# Fitting a minibinder to a PadR-like regulator

The surface to be covered belongs to a PadR-like transcriptional regulator from Rhodothermus. Its helices present a patch of tyrosine, leucine and proline, bordered by positively charged side chains and an arginine-rich loop.

Target sequence: MIDYVLLGLLAPGPRHAYALYRELRRPDGLWLVWRLKLPRLYAILDRLERAGLIRSETVPQPRRPARRVFRLTPDGEARYRQWRIEPVRRGRDVRQLFLAKLYLARRDGPEVARTLLQHQRDLCRQWLNELRTTGPPADDFARAVWRYRVRHVETILTWLDDVEATLA

Starting binder, 69 residues in three helices: NEAEDDRIAAALDLYMALRYARHGRYPGTDEDSEYDERMAEAVERALREAEDPESLTPEQLLERARRQL

Predicted starting complex, target first:
Amino acid sequence: MIDYVLLGLLAPGPRHAYALYRELRRPDGLWLVWRLKLPRLYAILDRLERAGLIRSETVPQPRRPARRVFRLTPDGEARYRQWRIEPVRRGRDVRQLFLAKLYLARRDGPEVARTLLQHQRDLCRQWLNELRTTGPPADDFARAVWRYRVRHVETILTWLDDVEATLA
Amino acid sequence: NEAEDDRIAAALDLYMALRYARHGRYPGTDEDSEYDERMAEAVERALREAEDPESLTPEQLLERARRQL
């Protein structure tokens, strides 16, 4: 679930929505993989608060209107810590959801990132085994699709090895 | 600048609260979210261009931003 990226952005400490918006727009960070617009940011924050994963308070300021500050609840922190090391379930989720998880896992530490990579590698090997056990179909088009899926999983596995090699 | 970010945050919180009050939800489903992005940019620009940015309320900052749209 891509919404849980916001839990990760709140894990270091409380922040207002504009601070989250600025980080999401950094060109060398999450903007590469998730271009979240301002109103959707507020909508996701509202959903996460209604789910009890974050809470907000309005912080008064001298001679200024109050601003809304968000923080993780204990449930939100636990949900983030589990989510950040869970593999994505489909190969098509690697190009956005996994990359976003990797960004956050690397920020949290190389051991967190290694755990995510290991979990993803194990699941990709399982997909590859299932494809290979099924084997190529007899029909030409079905065989082309099967071969595409095999090659796609193999490419992901090679890339995961490349990424792990950069961690230390 | 943290003080500038806080002023922008207060204005955008106000803007989104007004949108929520009018519609009963935050906008930015599949409709014209481009306007909201332009509003965020206009708020940033209005604060940068203000001669005395510390004197602006969020309402005043939003009004300046709207005139740029």

Nothing here is measured in a lab: structures and outcomes alike are computed predictions. Each design adds script-chosen mutations to the best design so far.

## The second helix and the loop before it

Claim: A3E/D5M/D30Y/E37Y and the starting binder bind about equally. True or false? False; predicted binding is far worse. In the binder's second helix, Glu37 forms a salt bridge with target Arg25 and hydrogen bonds to target Tyr21 and the Leu38 backbone. Tyrosine there reaches only Arg25. Binder Met5 packs more widely but gives up a salt bridge to target Arg22, while binder Glu3 leans on target Arg64 and binder Tyr30 stays clear. The lost charge pairs may explain the drop.

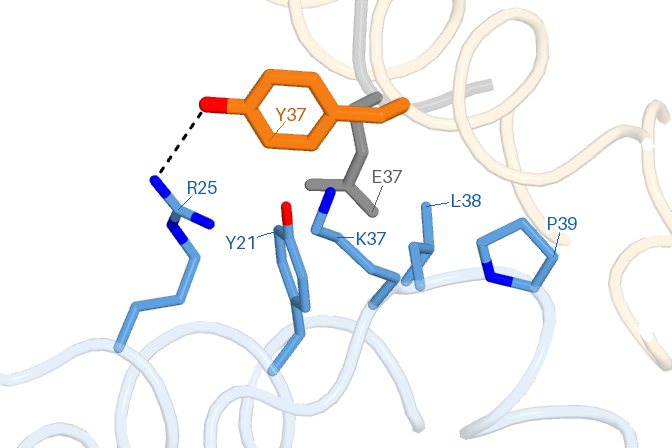
E37Y beside target Tyr21, Arg25 and Leu38, with the old side chain gray, the new one orange and target residues blue. In every panel, a dashed line is a polar contact in that particular model; the text counts only contacts that most of the models share.

Is D30N/E59D likely to make the binder stickier? No, predicted binding is about unchanged. Neither position holds a lasting contact before or after, and the starting design stays.

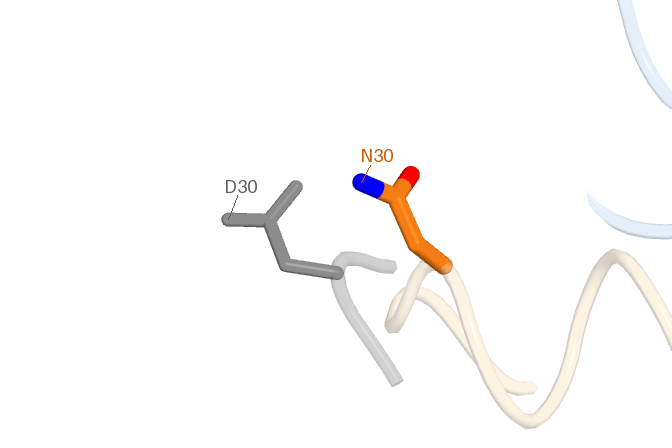
D30N, with the old binder overlaid on the new pose and no target residue near enough to draw.

Quick check on L12A/Y26M/E37A/E59D: gain, loss or wash? A large predicted loss. The binder cannot be placed reliably, so its new contacts are unknown. Besides Glu37, it gives up Leu12, which lay against target Tyr18, and Tyr26, which covered target Tyr42, Ala43 and Asp46. Any of these could matter.

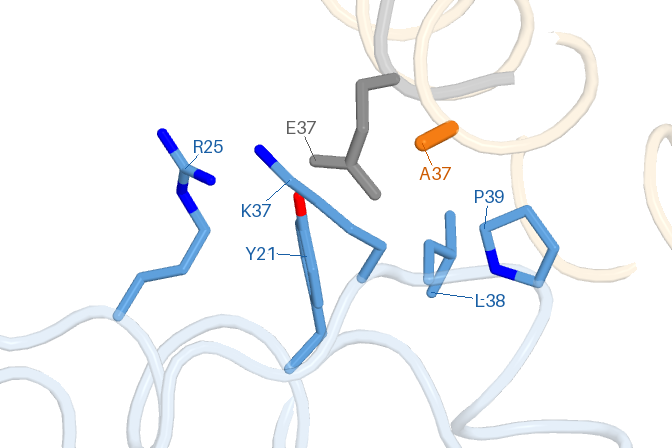
E37A with target Tyr21, Arg25 and Leu38.

True or false: E37D would favor binding over the best design so far. True, in the prediction. Aspartate keeps the bonds to target Tyr21, Arg25 and the Leu38 backbone, and neighboring binder Asp36 now touches Leu38 too. The shorter acid may let the helix sit more snugly in this design. E37D is carried forward.

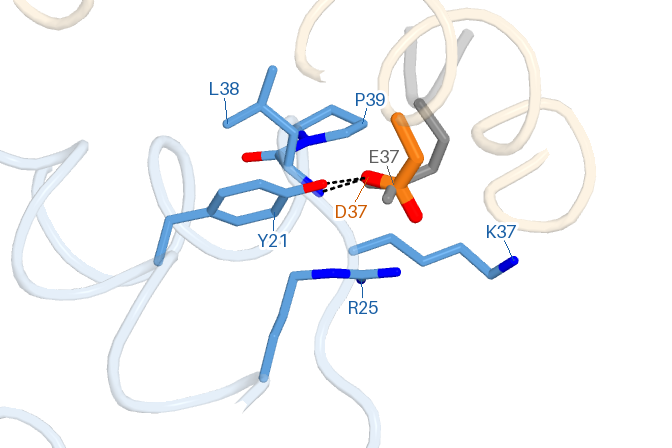
E37D with target Tyr21, Arg25 and Leu38.

Is binding enhanced by A10I/D37A? No, it is predicted to be greatly diminished. Binder Ile10 meets target Pro65 as alanine did, but binder Ala37 has none of the acid's bonds and only grazes target Tyr21. Binder Asp13 also loses its bond to the target's Arg68 backbone. The missing carboxylate is the likelier cause, though it is not isolated.

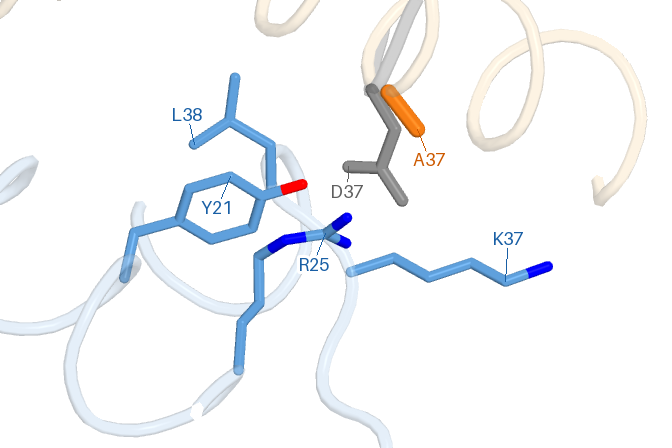
D37A with target Tyr21, Arg25 and Leu38.

Weaker or stronger: the binder with S33A? Stronger, as modelled, so it is kept. Both side chains rest against target Lys37 and Pro39, and the backbone of binder Gly28 gains a hydrogen bond to target Arg40. Alanine favors helices and has no hydroxyl to satisfy, which may suit this spot.

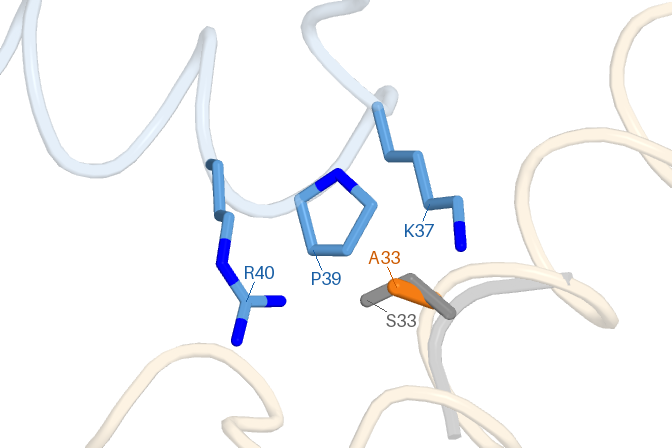
S33A with target Lys37, Pro39 and Arg40.

Claim: R7Y/D37E and the best design so far bind about equally. True or false? False; computed binding is worse. Binder Tyr7 keeps arginine's bond to the target's Arg63 backbone, and binder Glu37 keeps aspartate's partners. The losses appear in the binder's loop, which drops its polar links to target Arg40 and Asp46. Which mutation is responsible is unclear.

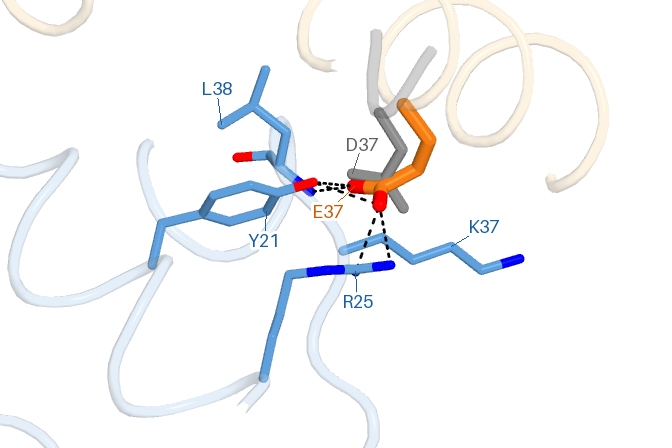
D37E with target Tyr21, Arg25 and Leu38.

## The first helix and its neighbors

Is L14R/G28E likely to make the binder stickier? Yes, it is predicted to be stickier, and both mutations stay. Binder position 14 remains off the interface, and binder Glu28 keeps glycine's backbone bond to target Arg40. Binder Tyr26 gains contact with target Pro39, while binder Glu34 loses a salt bridge to target Lys37. These contacts do not clearly explain the gain.

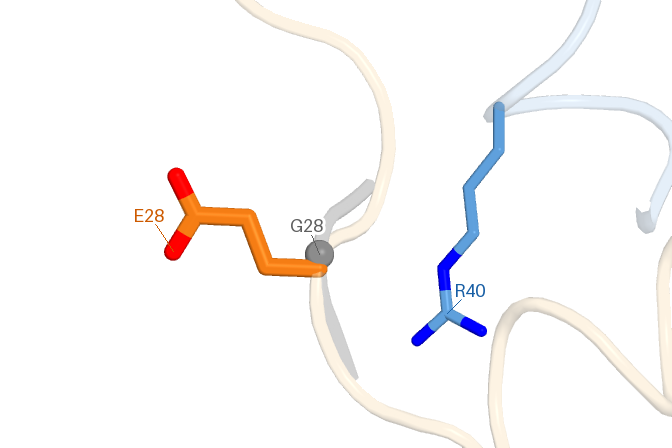
G28E with target Arg40.

Gain, loss or wash for A9R? A large computed loss. In the binder's first helix, Ala9 sits against target His16. Arginine reaches further, to target Tyr18, Ala66 and Arg67, but hydrogen bonds from binder Asp6 to target His16 and from the binder's Asp13 backbone to target Tyr42 disappear. Its bulk probably disturbs a close fit.

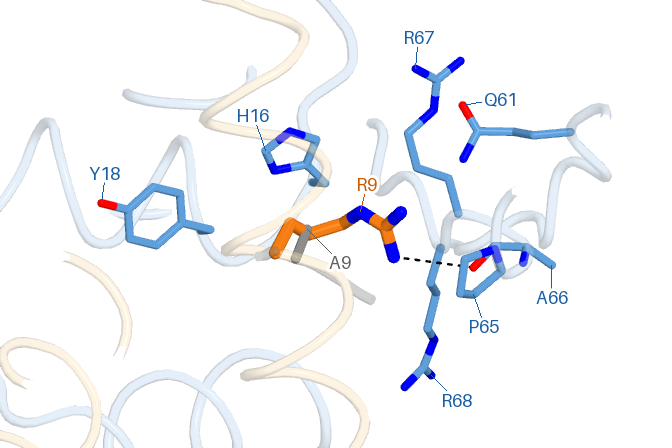
A9R with target His16, Tyr18, Ala66 and Arg67.

True or false: D30W/A33D/D37F/E44W would favor binding. False; it is expected to disfavor binding heavily. Binder Asp33 takes over the hydrogen bonds to target Tyr21 and Leu38 that binder Phe37 cannot make. The tryptophans, however, forfeit a salt bridge to target Arg40 and a hydrogen bond to target Tyr18. Binder Trp44 lands on target Pro65 instead, suggesting that the binder has shifted.

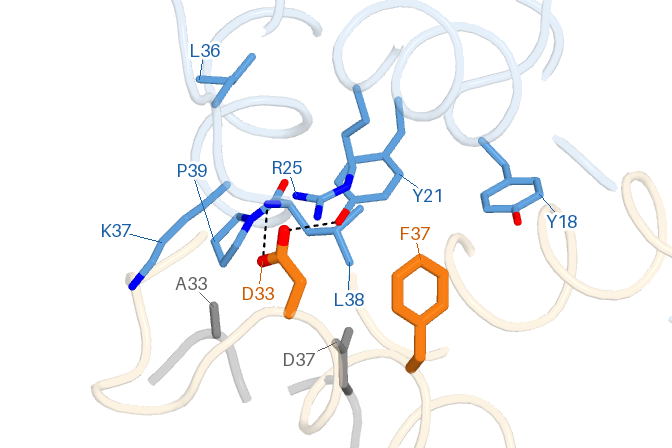
A33D/D37F with target Tyr18, Tyr21 and Leu38, the old binder overlaid on the new pose.

## Around the target's Pro39

Is binding enhanced by Y26F/E34S? No, modelled binding is diminished. Binder Tyr26 spans target Pro39, Tyr42 and Ala43 and hydrogen bonds to target Asp46, whereas phenylalanine, lacking the hydroxyl, retains only Pro39. Binder Ser34 gains a hydrogen bond to target Lys37, but binder Asp30 loses its salt bridge to target Arg40. A less settled loop is a plausible cause.

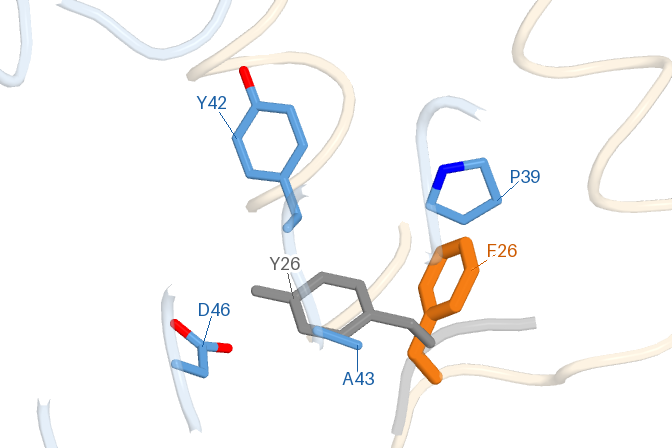
Y26F with target Pro39, Tyr42, Ala43 and Asp46.

Weaker or stronger with D36N/E44Y? Far weaker, by prediction. Binder Asn36 holds target Pro39 but lets go of Leu38. Binder Tyr44 merely brushes target Tyr18, where glutamate both packed and hydrogen bonded. Losing that bond may matter, though the two mutations cannot be separated.

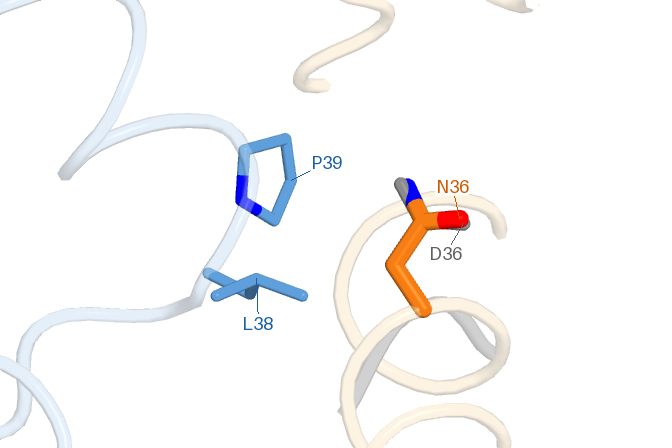
D36N with target Leu38 and Pro39.

Claim: Y15H/D30G/D36S/P58M and the best design so far bind about equally. True or false? False; predicted binding is better, and all four are carried forward. Binder Ser36 still touches target Leu38 and Pro39, binder Met58 replaces proline against target Pro65, and position 15 stays out of contact. Binder Gly30 gives up the salt bridge to target Arg40, and binder Tyr26 leaves target Asp46, while binder Glu28 settles against target Arg40 and Ala43. No single contact accounts for the improvement.

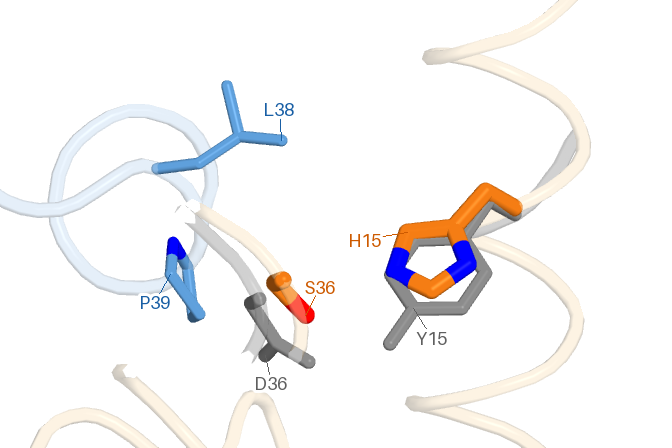
D36S/Y15H with target Leu38 and Pro39.

Is E28G/A33D/D37E/E54G likely to make the binder stickier? No, it is predicted to be far less sticky. The glycines remove packing against target Arg40 and Ala43 and a salt bridge to target Arg64. Binder Asp33 loses alanine's contact with target Pro39. Binder Glu37 adds a salt bridge to target Arg25, apparently too little to compensate.

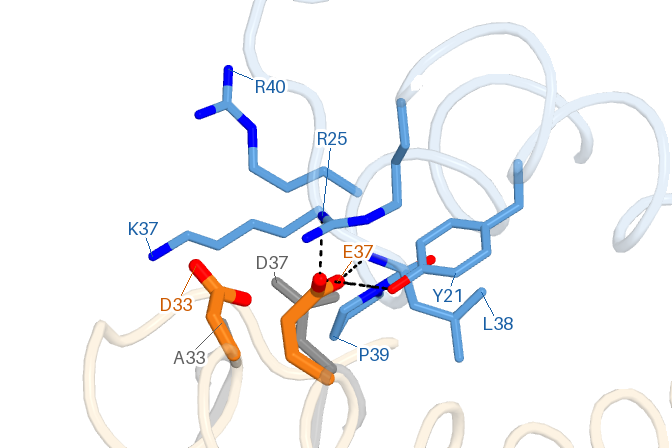
D37E/A33D with target Tyr21, Arg25, Lys37 and Pro39.

Quick check on Y26N/E28K: gain, loss or wash? A large predicted loss, with no trustworthy placement of the binder. The old pair covered target Pro39, Arg40, Tyr42 and Ala43. Asparagine offers less surface than tyrosine, and lysine might be repelled by Arg40, but both explanations are inferences.

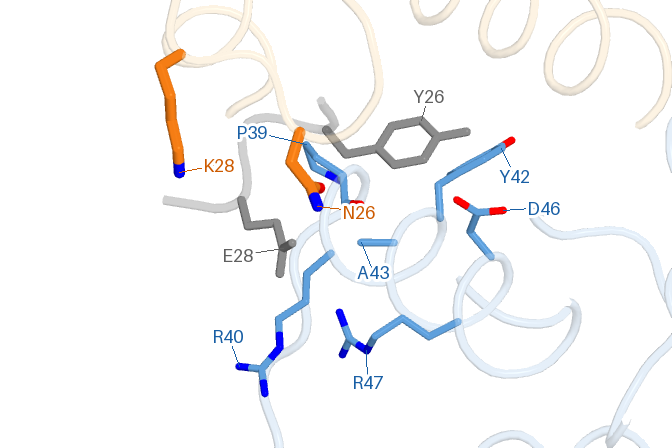
Y26N/E28K overlaid on the earlier design's pose, with target Pro39, Arg40, Tyr42 and Ala43.

## Along the target's His16, Tyr18 and Tyr21

True or false: A9Y/M16F would favor binding. False; computed binding is far worse. Binder Phe16 keeps methionine's contacts with target Leu38, Pro39 and Tyr42. Binder Tyr9 reaches beyond target His16 to Tyr18, Arg67 and Arg68, but binder Asp6 loses its His16 bond and its packing against Arg67. A9R has the same effect on Asp6, which points to crowding at position 9.

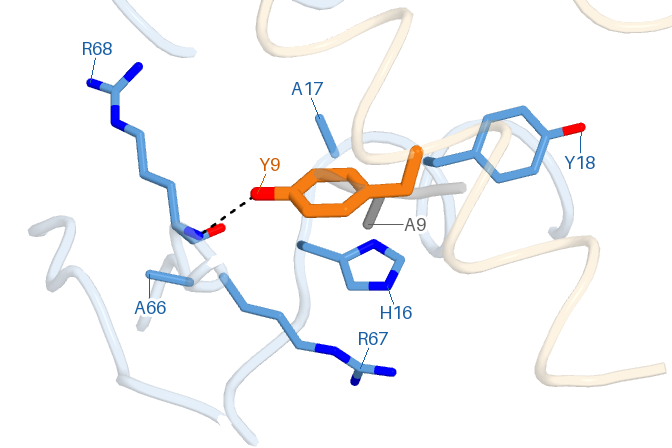
A9Y with target His16, Tyr18, Arg67 and Arg68.

Is binding enhanced by D37E alone? No, it is essentially unaltered in the prediction, so aspartate stays. Glutamate keeps the hydrogen bonds to target Tyr21 and Leu38 and adds a salt bridge to target Arg25, while binder Ala33 loses touch with target Lys37. Aspartate's earlier advantage seems to depend on the surrounding sequence.

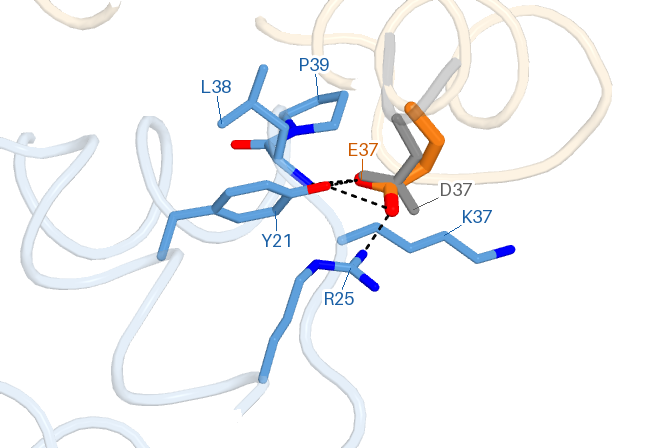
D37E with target Tyr21, Arg25, Lys37 and Leu38.

## What this surface asks of a binder

The best design overall carries L14R/Y15H/G28E/D30G/S33A/D36S/E37D/P58M. Its interface is confidently modelled, and it is predicted to bind far better than the start.

Final sequence: NEAEDDRIAAALDRHMALRYARHGRYPETGEDAEYSDRMAEAVERALREAEDPESLTMEQLLERARRQL

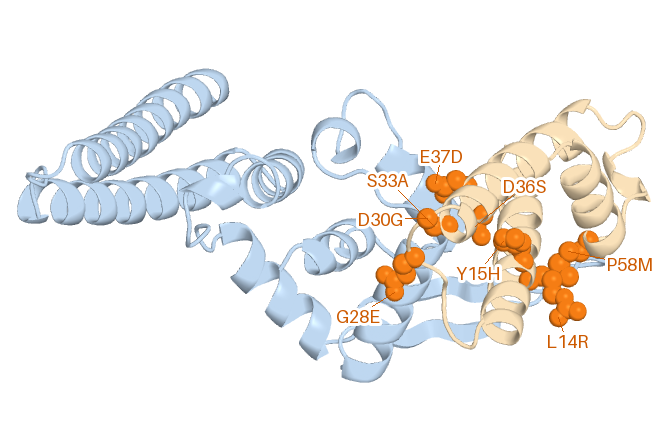
The final complex, with the target pale blue, the binder pale orange and side chains that differ from the start as orange spheres.

The predictions favor an acid at binder position 37, bonded to target Tyr21 and the Leu38 backbone, with aspartate matching or beating glutamate. Nearby, they prefer alanine to serine at 33 and accept serine at 36. In the binder's first helix, they favor a small residue at 9, leaving room for binder Asp6 and Asp13 to bond to target His16 and Tyr42. Binder Leu12 and Met16 supply nonpolar packing around target Leu38.

Evidence from combined mutations also supports keeping the binder's Tyr26 and Glu28 over the target's Pro39 to Ala43 stretch, and acids at binder positions 5 and 44 facing target Arg22 and Tyr18. The predictions argue against bulk at 9 and against trading the acids at 37 and 44 for aromatic rings. A larger side chain can touch more of the target and still disrupt its neighbors' bonds.